Scientist: The target is a Bordetella type III secretion system chaperone: MKFEEFLVALKLDQRLDLADAVKAGACSIEFDNRITINIEYDKVQAVAQVYCIAGRAPTVQRDAFFAMLLQAHMFGTATDGCMFGFAPQNEEIILFKTISLGELDTATAIKQLESVVNQSIRWTAYLPELLDDWEKKIAHAALSMAPTMMNVRN

The starting binder is an antibody Fv: VH: EVQLVESGGGLVQPGGSLRLSCAASGFTYSFYAIHWVRQAPGKGLEWVASIFLSSDLTYYADSVKGRFTISADTSKNTAYLQMNSLRAEDTAVYYCARYQPKIVGSSSPSKAYWGQGTLVTVSS VL: DIQMTQSPSSLSASVGDRVTITCRASQSIGNGLAWYQQKPGKAPKLLIYSASNLQSGVPSRFSGSRSGTDFTLTISSLQPEDFATYYCQQLYRYSYGWTFGQGTKVEIK

In silico complex, binder last:
């Protein structure tokens, strides 16, 4: 499917703004007045890069933190197929998925975006809690407890 | 147009159960959260529960955890709040609410939608 | 958990008065705060989103501001239709729920 068709299928009430997003091949969407999802379209590969800024890396013990993120997204099962990236300029943790729009029907493409939104909500709530008192937490590390955050419910 | 309509309120005895419905029209539940907020007579707003429809992510206030269950049927554009083991302090008007997703930097406003509420009265 | 402390709980004012209502978050929430107006028997109405952005259709006499964890709703010249209860709302940064302030009732003097 084409990028414009994908944006229309989201049924946003702001359809007048779609022309600018389609021309730019990019937009950012605020969900639930709290989470920003960024979409960048690669016309050549017919893929959408869909991502949020999930948090910032800690200033201490970063190797343990990155190892935890790598373990958490291994094979995608703990992140519903989303992956972590690191943007070093602002030390930002990016949660993302590449959606193959050129190969997918509308329902499947929308379902993949839903996965990114839900995982973004989980990880933007979890990472600040994890990083609170991070130095003490890594000193007591039972690493098996940190990677199962998708199963934490209140 | 876009609207939320609550139903299912009424009078119930302590320990009883009710199921509230939030019927949505004019939009889908994909990518959207539905929230239940209650207001006891003469009191402020209290968040009760939230559901994120695509993954059945559900979250509850401590005051209702274990007694209330939020769910949704996306084919009917309807969210539900099953309320069990009701107590006098659960007496309130129950609203459902959501934020409409928006494109960042657009001239279109952010919109919050609220229903008109449904009254639940728990008394002997 | 984030606590939202709203003050005052009530105030009396005359038409034309400048009214200021404050909300304090127990920790940083950035601009993740909204202001609502509620009249008796009605659902809440969104006034301000993202701390300072005026919702469409809301009169320009309403404004919101932030200083650190302190948030302020200001009505520059109170009108008869502004007598209502006002709530701050935070989308809970460290949880999955909503947090409301206790409310501020604005009454005619």
């Amino acid at each position: 499917m084409k990028f414009e068709e994908f944006l229309v299928a989201l049924k946003l009430d702001q359809r007048l703004d779609l022309a600018d997003a389609v021309k730019a091949g990019a937009c950012s969407i605020e969900f639930d007045n709290r989470i920003t999802i960024n979409i960048e379209y690669d016309k050549v590969q017919a893929v959408a890069q869909v991502y949020c800024i999930a948090g910032r890396a800690p200033t201490v013990q970063r190797d343990a933190f990155f190892a935890m993120l790598l373990q958490a997204h291994m094979f995608g099962t703990a992140t519903d197929g989303c992956m972590f990236g690191f943007a070093p300029q602002n030390e930002e943790i990016i949660l993302f998925k590449t959606i193959s729009l050129g190969e997918l029907d509308t329902a499947t493409a929308i379902k993949q975006l839903e996965s990114v939104v839900n995982q973004s909500i989980r990880w933007t709530a979890y990472l600040p809690e994890l990083l609170d008192d991070w130095e003490k937490k890594i000193a007591h590390a039972a690493l098996s407890m940190a990677p199962t955050m998708m199963n934490v419910r209140n | 147009e876009v609207q939320l309509v609550e139903s299912g309120g009424g009078l119930v005895q302590p320990g009883g159960s009710l199921r509230l419905s939030c019927a949505a029209s004019g939009f889908t539940y994909s990518f959207y959260a539905i929230h239940w907020v209650r207001q006891a007579p003469g009191k402020g707003l209290e968040w009760v529960a939230s559901i994120f429809l695509s993954s059945d992510l559900t979250y509850y206030a401590d005051s209702v955890k274990g007694r209330f269950t939020i769910s949704a049927d996306t084919s009917k554009n309807t969210a539900y709040l099953q309320m069990n083991s009701l107590r006098a302090e659960d007496t309130a008007v129950y609203y459902c609410a959501r934020y409409q997703p928006k494109i960042v930097g657009s001239s279109s406003p952010s919109k919050a939608y609220w229903g008109q509420g449904t009254l639940v009265t728990v008394s002997s | 958990d984030i606590q939202m402390t709203q003050s005052p709980s009530s105030l009396s004012a005359s038409v034309g008065d400048r009214v200021t209502i404050t909300c304090r978050a127990s920790q940083s929430i950035g601009n993740g705060l909204a202001w609502y107006q509620q009249k008796p028997g009605k659902a809440p109405k969104l006034l301000i989103y993202s701390a300072s952005n005026l919702q469409s259709g809301v009169p320009s006499r309403f404004s919101g501001s932030r200083s650190g964890t302190d948030f302020t709703l200001t009505i520059s010249s109170l009108q008869p239709e502004d007598f209502a209860t006002y709530y701050c709302q935070q989308l809970y940064r460290y949880s999955y729920g909503w947090t409301f302030g206790q409310g501020t009732k604005v009454e005619i003097k």

Where do they meet?

Colleague: Each chain is numbered sequentially; binder residues carry HC or LC, for heavy or light chain, and unprefixed residues are the target's. HC CDR3 pairs backbone to backbone with strand residues S28 and E30, while HC Y99 rests on the adjoining D32–N33 loop. HC CDR2 and LC CDR3 meet the helical surface from N118 to A125. All structures and outcomes here are computed, with no experiment behind them.

Scientist: Does HC Y99F/P101M weaken the interaction?

Colleague: Yes, the predicted interaction weakens, so the start remains the working design. HC F99 still lies against D32 and N33, and HC M101 reaches L12 and I29 as well as F31. The added contact doesn't explain the loss; the tyrosine hydroxyl or proline's rigidity may matter.

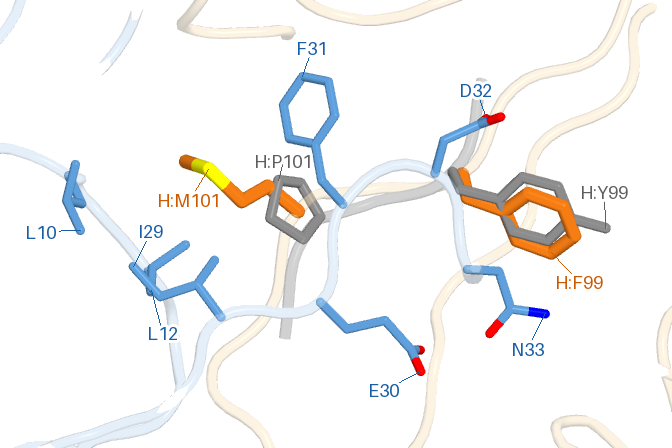
HC Y99F/P101M near L12, I29 and F31–N33, with old side chains gray, new ones orange and target residues blue. The close-ups each come from a single predicted structure, whose polar contacts are dashed; the description keeps to bonds found in a majority of the models.

Scientist: Does HC L57E/Y99H make a better binder?

Colleague: No, a far worse one is predicted, and it is dropped. HC L57 had rested against N118 and R122, and HC Y99 against D32 and N33, but this design cannot be placed reliably. Losing nonpolar surface at either position may be responsible.

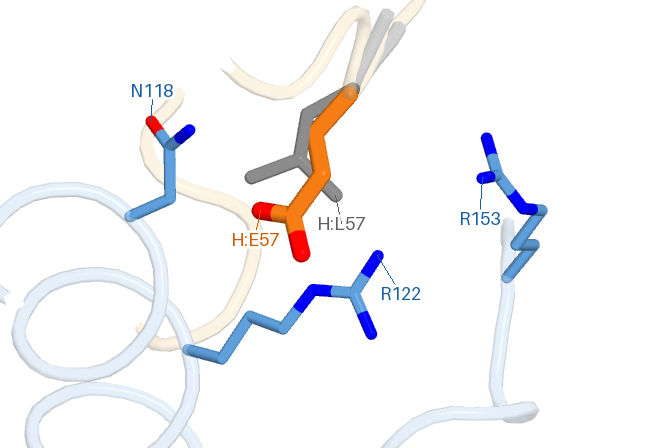
HC L57E, superimposed on the earlier design's pose, near N118 and R122.

Scientist: Does HC D56N/S108T reduce the hold on the target?

Colleague: Yes, the modelled hold is reduced, so neither stays. HC position 56 makes no lasting contact either way. HC T108 keeps serine's hydrogen bond to D17 and adds one to Q14, so the contacts leave the decline unexplained.

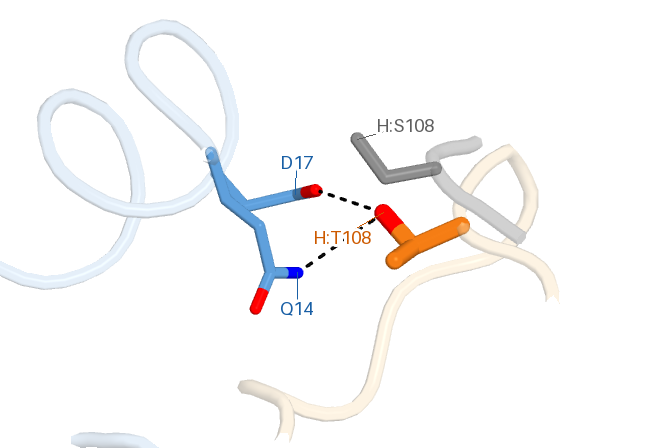
HC S108T beside Q14 and D17.

Scientist: Does HC Y29F/LC G97F reduce affinity?

Colleague: No, predicted affinity increases, and this becomes the working design. HC F29 in CDR1 settles against hydrophobic L10 and I110, where tyrosine had no stable contact. LC F97 doesn't engage the target, but nearby LC R93, LC Y94 and LC S95 gain contacts with I53, T124 and R34, respectively. Replacing glycine may steady that loop, though either substitution could supply the gain.

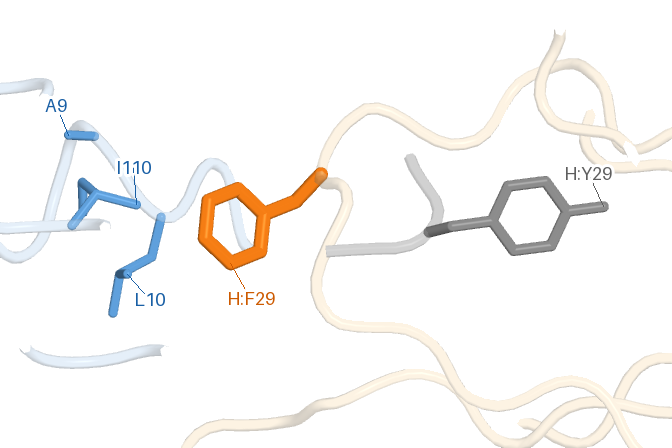
HC Y29F near L10 and I110, with the old binder superimposed on the new pose.

Scientist: With HC S108R/LC Y94R, does the binder become less sticky?

Colleague: Yes, far less sticky by prediction, so both are discarded. HC S108 had hydrogen-bonded to Q14 and D17, while LC Y94 covered A54, G55, T124 and P128. No dependable pose emerges, but a charged arginine plausibly suits that uncharged patch less than a flat ring does.

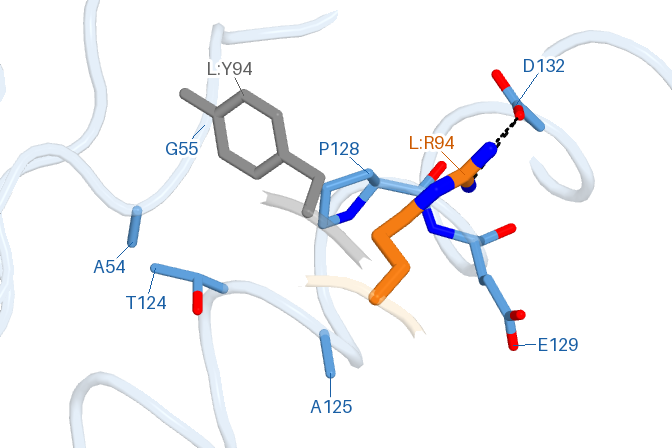
LC Y94R near A54, G55, T124 and P128.

Scientist: Does HC F31M/S55A weaken the interaction?

Colleague: No, the computed interaction tightens, and both carry forward. HC M31 keeps the phenylalanine's contacts with target F31 and E114. HC S55 had no persistent contact in the working design, whereas HC A55 touches N118 and its backbone hydrogen-bonds to R122. Alanine may seat CDR2 better, though its effect isn't isolated.

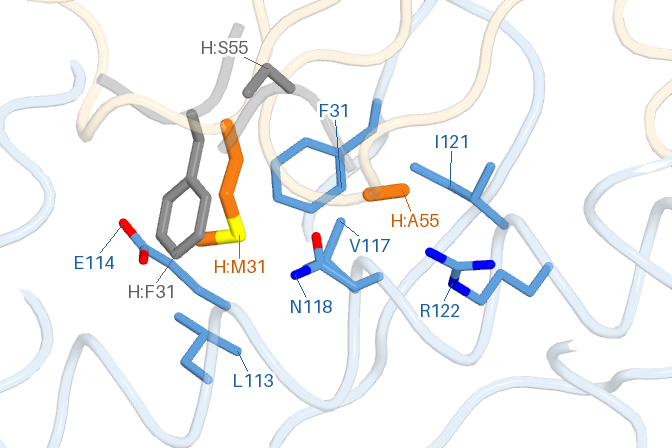
HC F31M/S55A near target F31, E114, N118 and R122.

Scientist: Does HC Q100Y/LC W98T improve the binder?

Colleague: No, it is predicted to be much worse and is set aside. HC Q100 only grazed E30; the tyrosine reaches D13 and the K11 backbone. LC W98 brushed D32 and R34, threonine brushes only R34, and HC S110 loses its hydrogen bond to N33. Perhaps the bulky tryptophan supports the loops from behind.

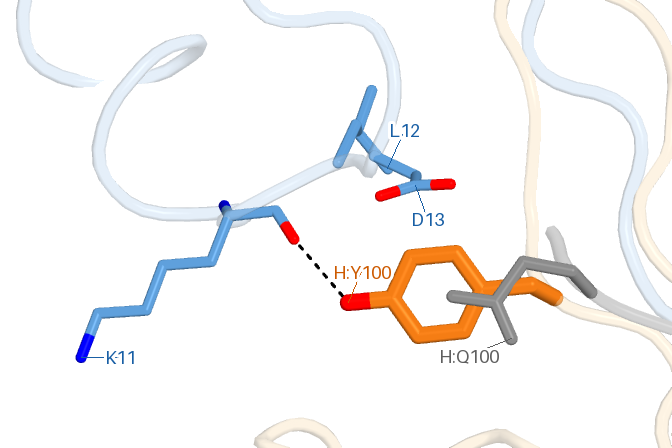
HC Q100Y beside K11, L12 and D13.

Scientist: Does HC S30R/Y59R loosen the hold?

Colleague: Yes, the predicted hold loosens, so the working design stands. HC R59 trades tyrosine's contact with R153 for a salt bridge to E129. However, HC R30 loses serine's hydrogen bond to E114, and the salt bridge from HC K102 to E30 disappears. These losses may outweigh the new charge pair.

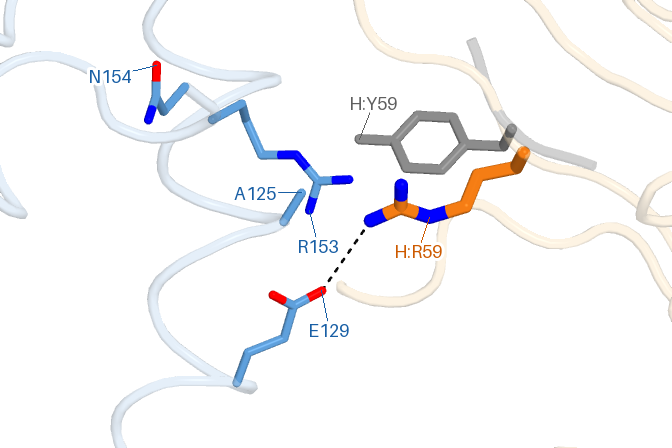
HC Y59R near E129 and R153.

Scientist: Does HC L57A/S108N lower affinity?

Colleague: Yes, computed affinity falls, and neither is kept. HC L57 lay against I121 and R122, while alanine merely skims N118 and R122. HC N108 contacts Q14 more fully than serine did, but that may not repay the lost packing on the helix.

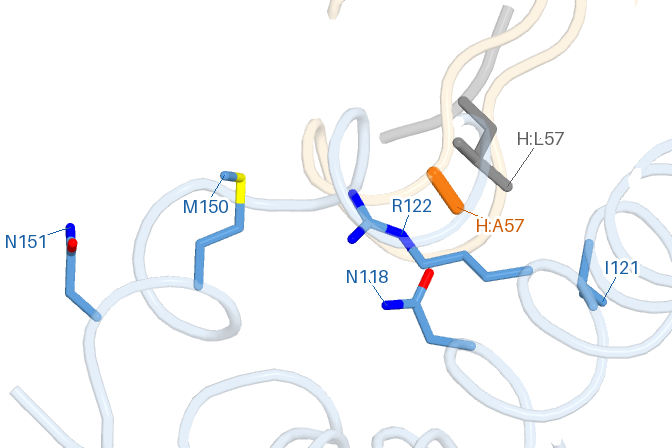
HC L57A near N118, I121 and R122.

Scientist: Is the HC Y99R/LC Y92F design less sticky?

Colleague: Yes, it is expected to be far less sticky and goes no further. HC R99 gives up the ring's packing on D32 and N33, hardly reaching D32 despite their opposite charges. LC F92 loses a faint contact with R34. Hydrogen bonds from HC S110 to N33 and LC S95 to R34 also vanish, suggesting a wider disturbance.

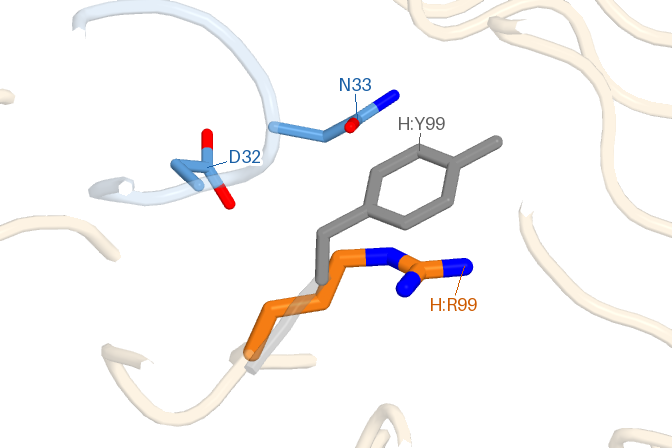
HC Y99R beside D32 and N33.

Scientist: Does HC K102R/S106H weaken the interaction?

Colleague: No, the modelled interaction tightens, making this the working design. HC R102 preserves lysine's backbone pairing and salt bridge with E30. HC H106 hydrogen-bonds through its backbone to D17, which serine only grazed. Elsewhere, HC T28 regains contact with K11 and the LC R93 backbone bonds to T124. The gain may reflect better overall seating, from either substitution.

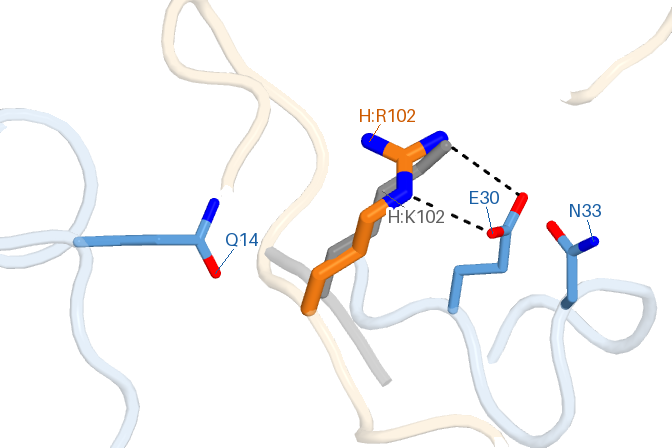
HC K102R near Q14, E30 and N33.

Scientist: Does HC H106S/LC Y96I make a better binder?

Colleague: No, a worse one by prediction, so it is dropped. Restoring HC S106 loses that position's backbone bond to D17, and LC R93 lets go of T124. LC I96 touches A125, as tyrosine did. This fits a useful role for histidine, but losing the aromatic ring could also cost something.

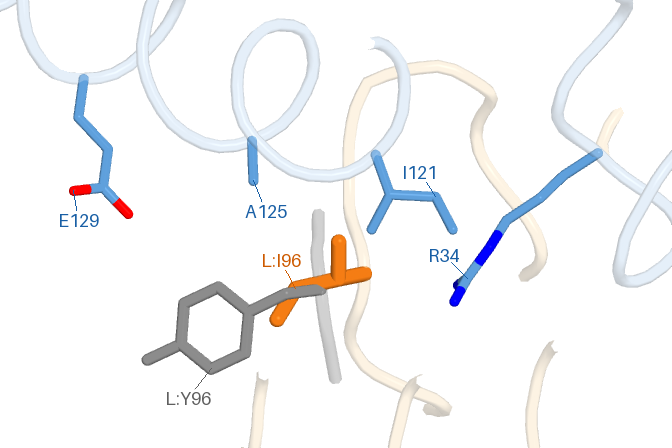
LC Y96I near I121 and A125.

Scientist: Does HC Y99F/LC Y94N reduce the hold?

Colleague: Yes, the predicted hold drops sharply, and both tyrosines stay. HC F99 retains D32 and N33, but LC N94 keeps only P128, giving up G55 and T124. LC R93 also loses its bond to T124. Small, polar asparagine probably cannot cover the patch the ring spans.

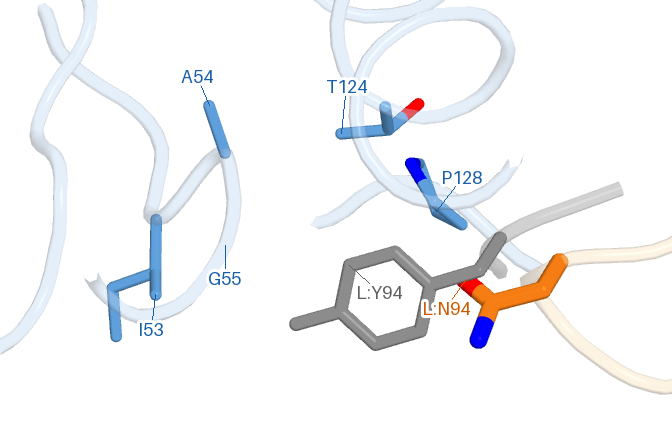
LC Y94N near G55, T124 and P128.

Scientist: Does HC F29Y/P109D reduce affinity?

Colleague: No, predicted affinity is about level, and the working design is unchanged. HC Y29 touches I110 where phenylalanine touched L10, and HC position 109 makes no regular contact either way. Either ring seems acceptable, hinting that LC G97F contributed to the earlier gain, unless HC P109D masks a loss here.

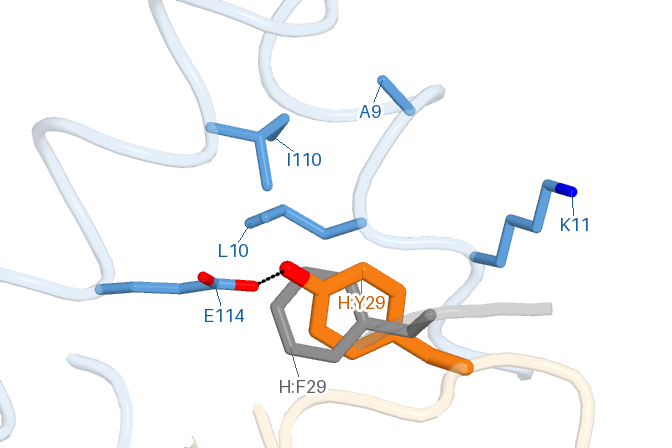
HC F29Y near L10 and I110.

Scientist: With HC Y99W/LC R93S, does the binder become less sticky?

Colleague: Yes, much less sticky as modelled, so neither is adopted. HC W99 still meets D32 and N33. LC S93 exchanges arginine's hydrogen bonds to I53 and T124 for a backbone bond to R34, while LC L91 leaves R34 and LC Y94 leaves G55. Either the larger ring or the missing arginine could be displacing LC CDR3.

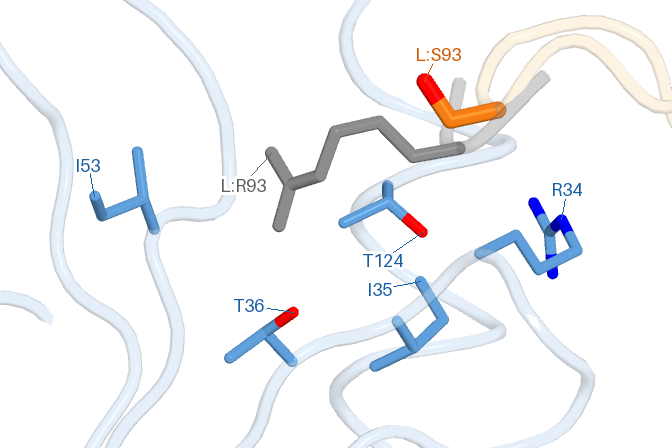
LC R93S near R34, I53 and T124.

Scientist: Does HC H106V/LC S50N weaken the interaction?

Colleague: Yes, the computed interaction weakens greatly, so both are rejected. HC V106 keeps the backbone bond to D17. LC N50 in CDR2 loses serine's slight contacts with E30 and N33, and LC R93 again releases T124. These modest changes don't fully explain so large a drop.

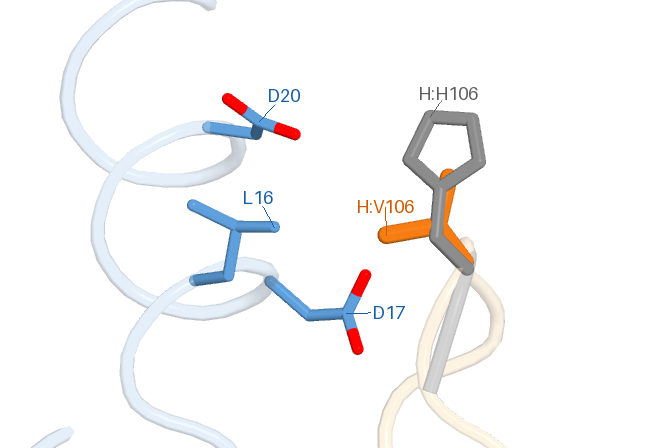
HC H106V near L16, D17 and D20.

Scientist: Which design comes out best overall?

Colleague: The one carrying HC Y29F/F31M/S55A/K102R/S106H and LC G97F. It is predicted to bind far better than the start, with a confidently modelled interface.

Its sequence is: VH: EVQLVESGGGLVQPGGSLRLSCAASGFTFSMYAIHWVRQAPGKGLEWVASIFLSADLTYYADSVKGRFTISADTSKNTAYLQMNSLRAEDTAVYYCARYQPRIVGHSSPSKAYWGQGTLVTVSS VL: DIQMTQSPSSLSASVGDRVTITCRASQSIGNGLAWYQQKPGKAPKLLIYSASNLQSGVPSRFSGSRSGTDFTLTISSLQPEDFATYYCQQLYRYSYFWTFGQGTKVEIK

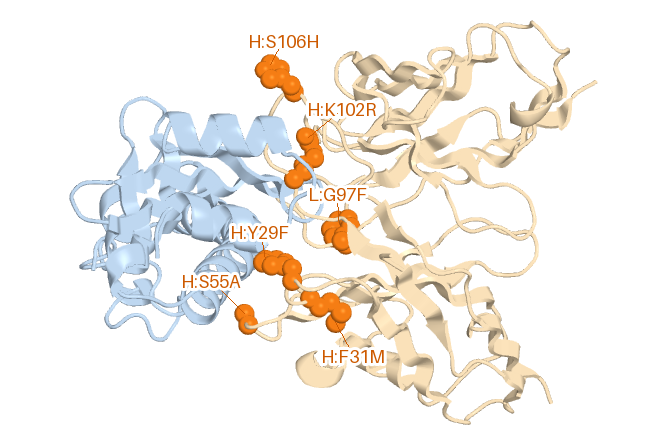
The final complex, with the target pale blue, the binder pale orange and side chains that differ from the start as orange spheres.

Scientist: What does this target want from a binder?

Colleague: Substitutions come in pairs here, so individual preferences are inferences. The predictions favor an HC CDR3 that pairs with the strand through HC R102 and HC V104, with a positive charge facing E30, hydrophobic HC I103 against L12 and L18, and HC H106 and HC S107 bonding to D17. Around it, they favor an aromatic ring at HC position 29, and small HC A55 with larger, nonpolar HC L57 against N118. In LC CDR3, they favor LC R93 bridging I53 and T124, and the ring of LC Y94 covering G55, T124 and P128.

They disfavor every design replacing HC Y99, even with another aromatic residue, or enlarging HC S108. They also argue against shrinking LC W98, or putting small or charged side chains in place of HC L57 or LC Y94.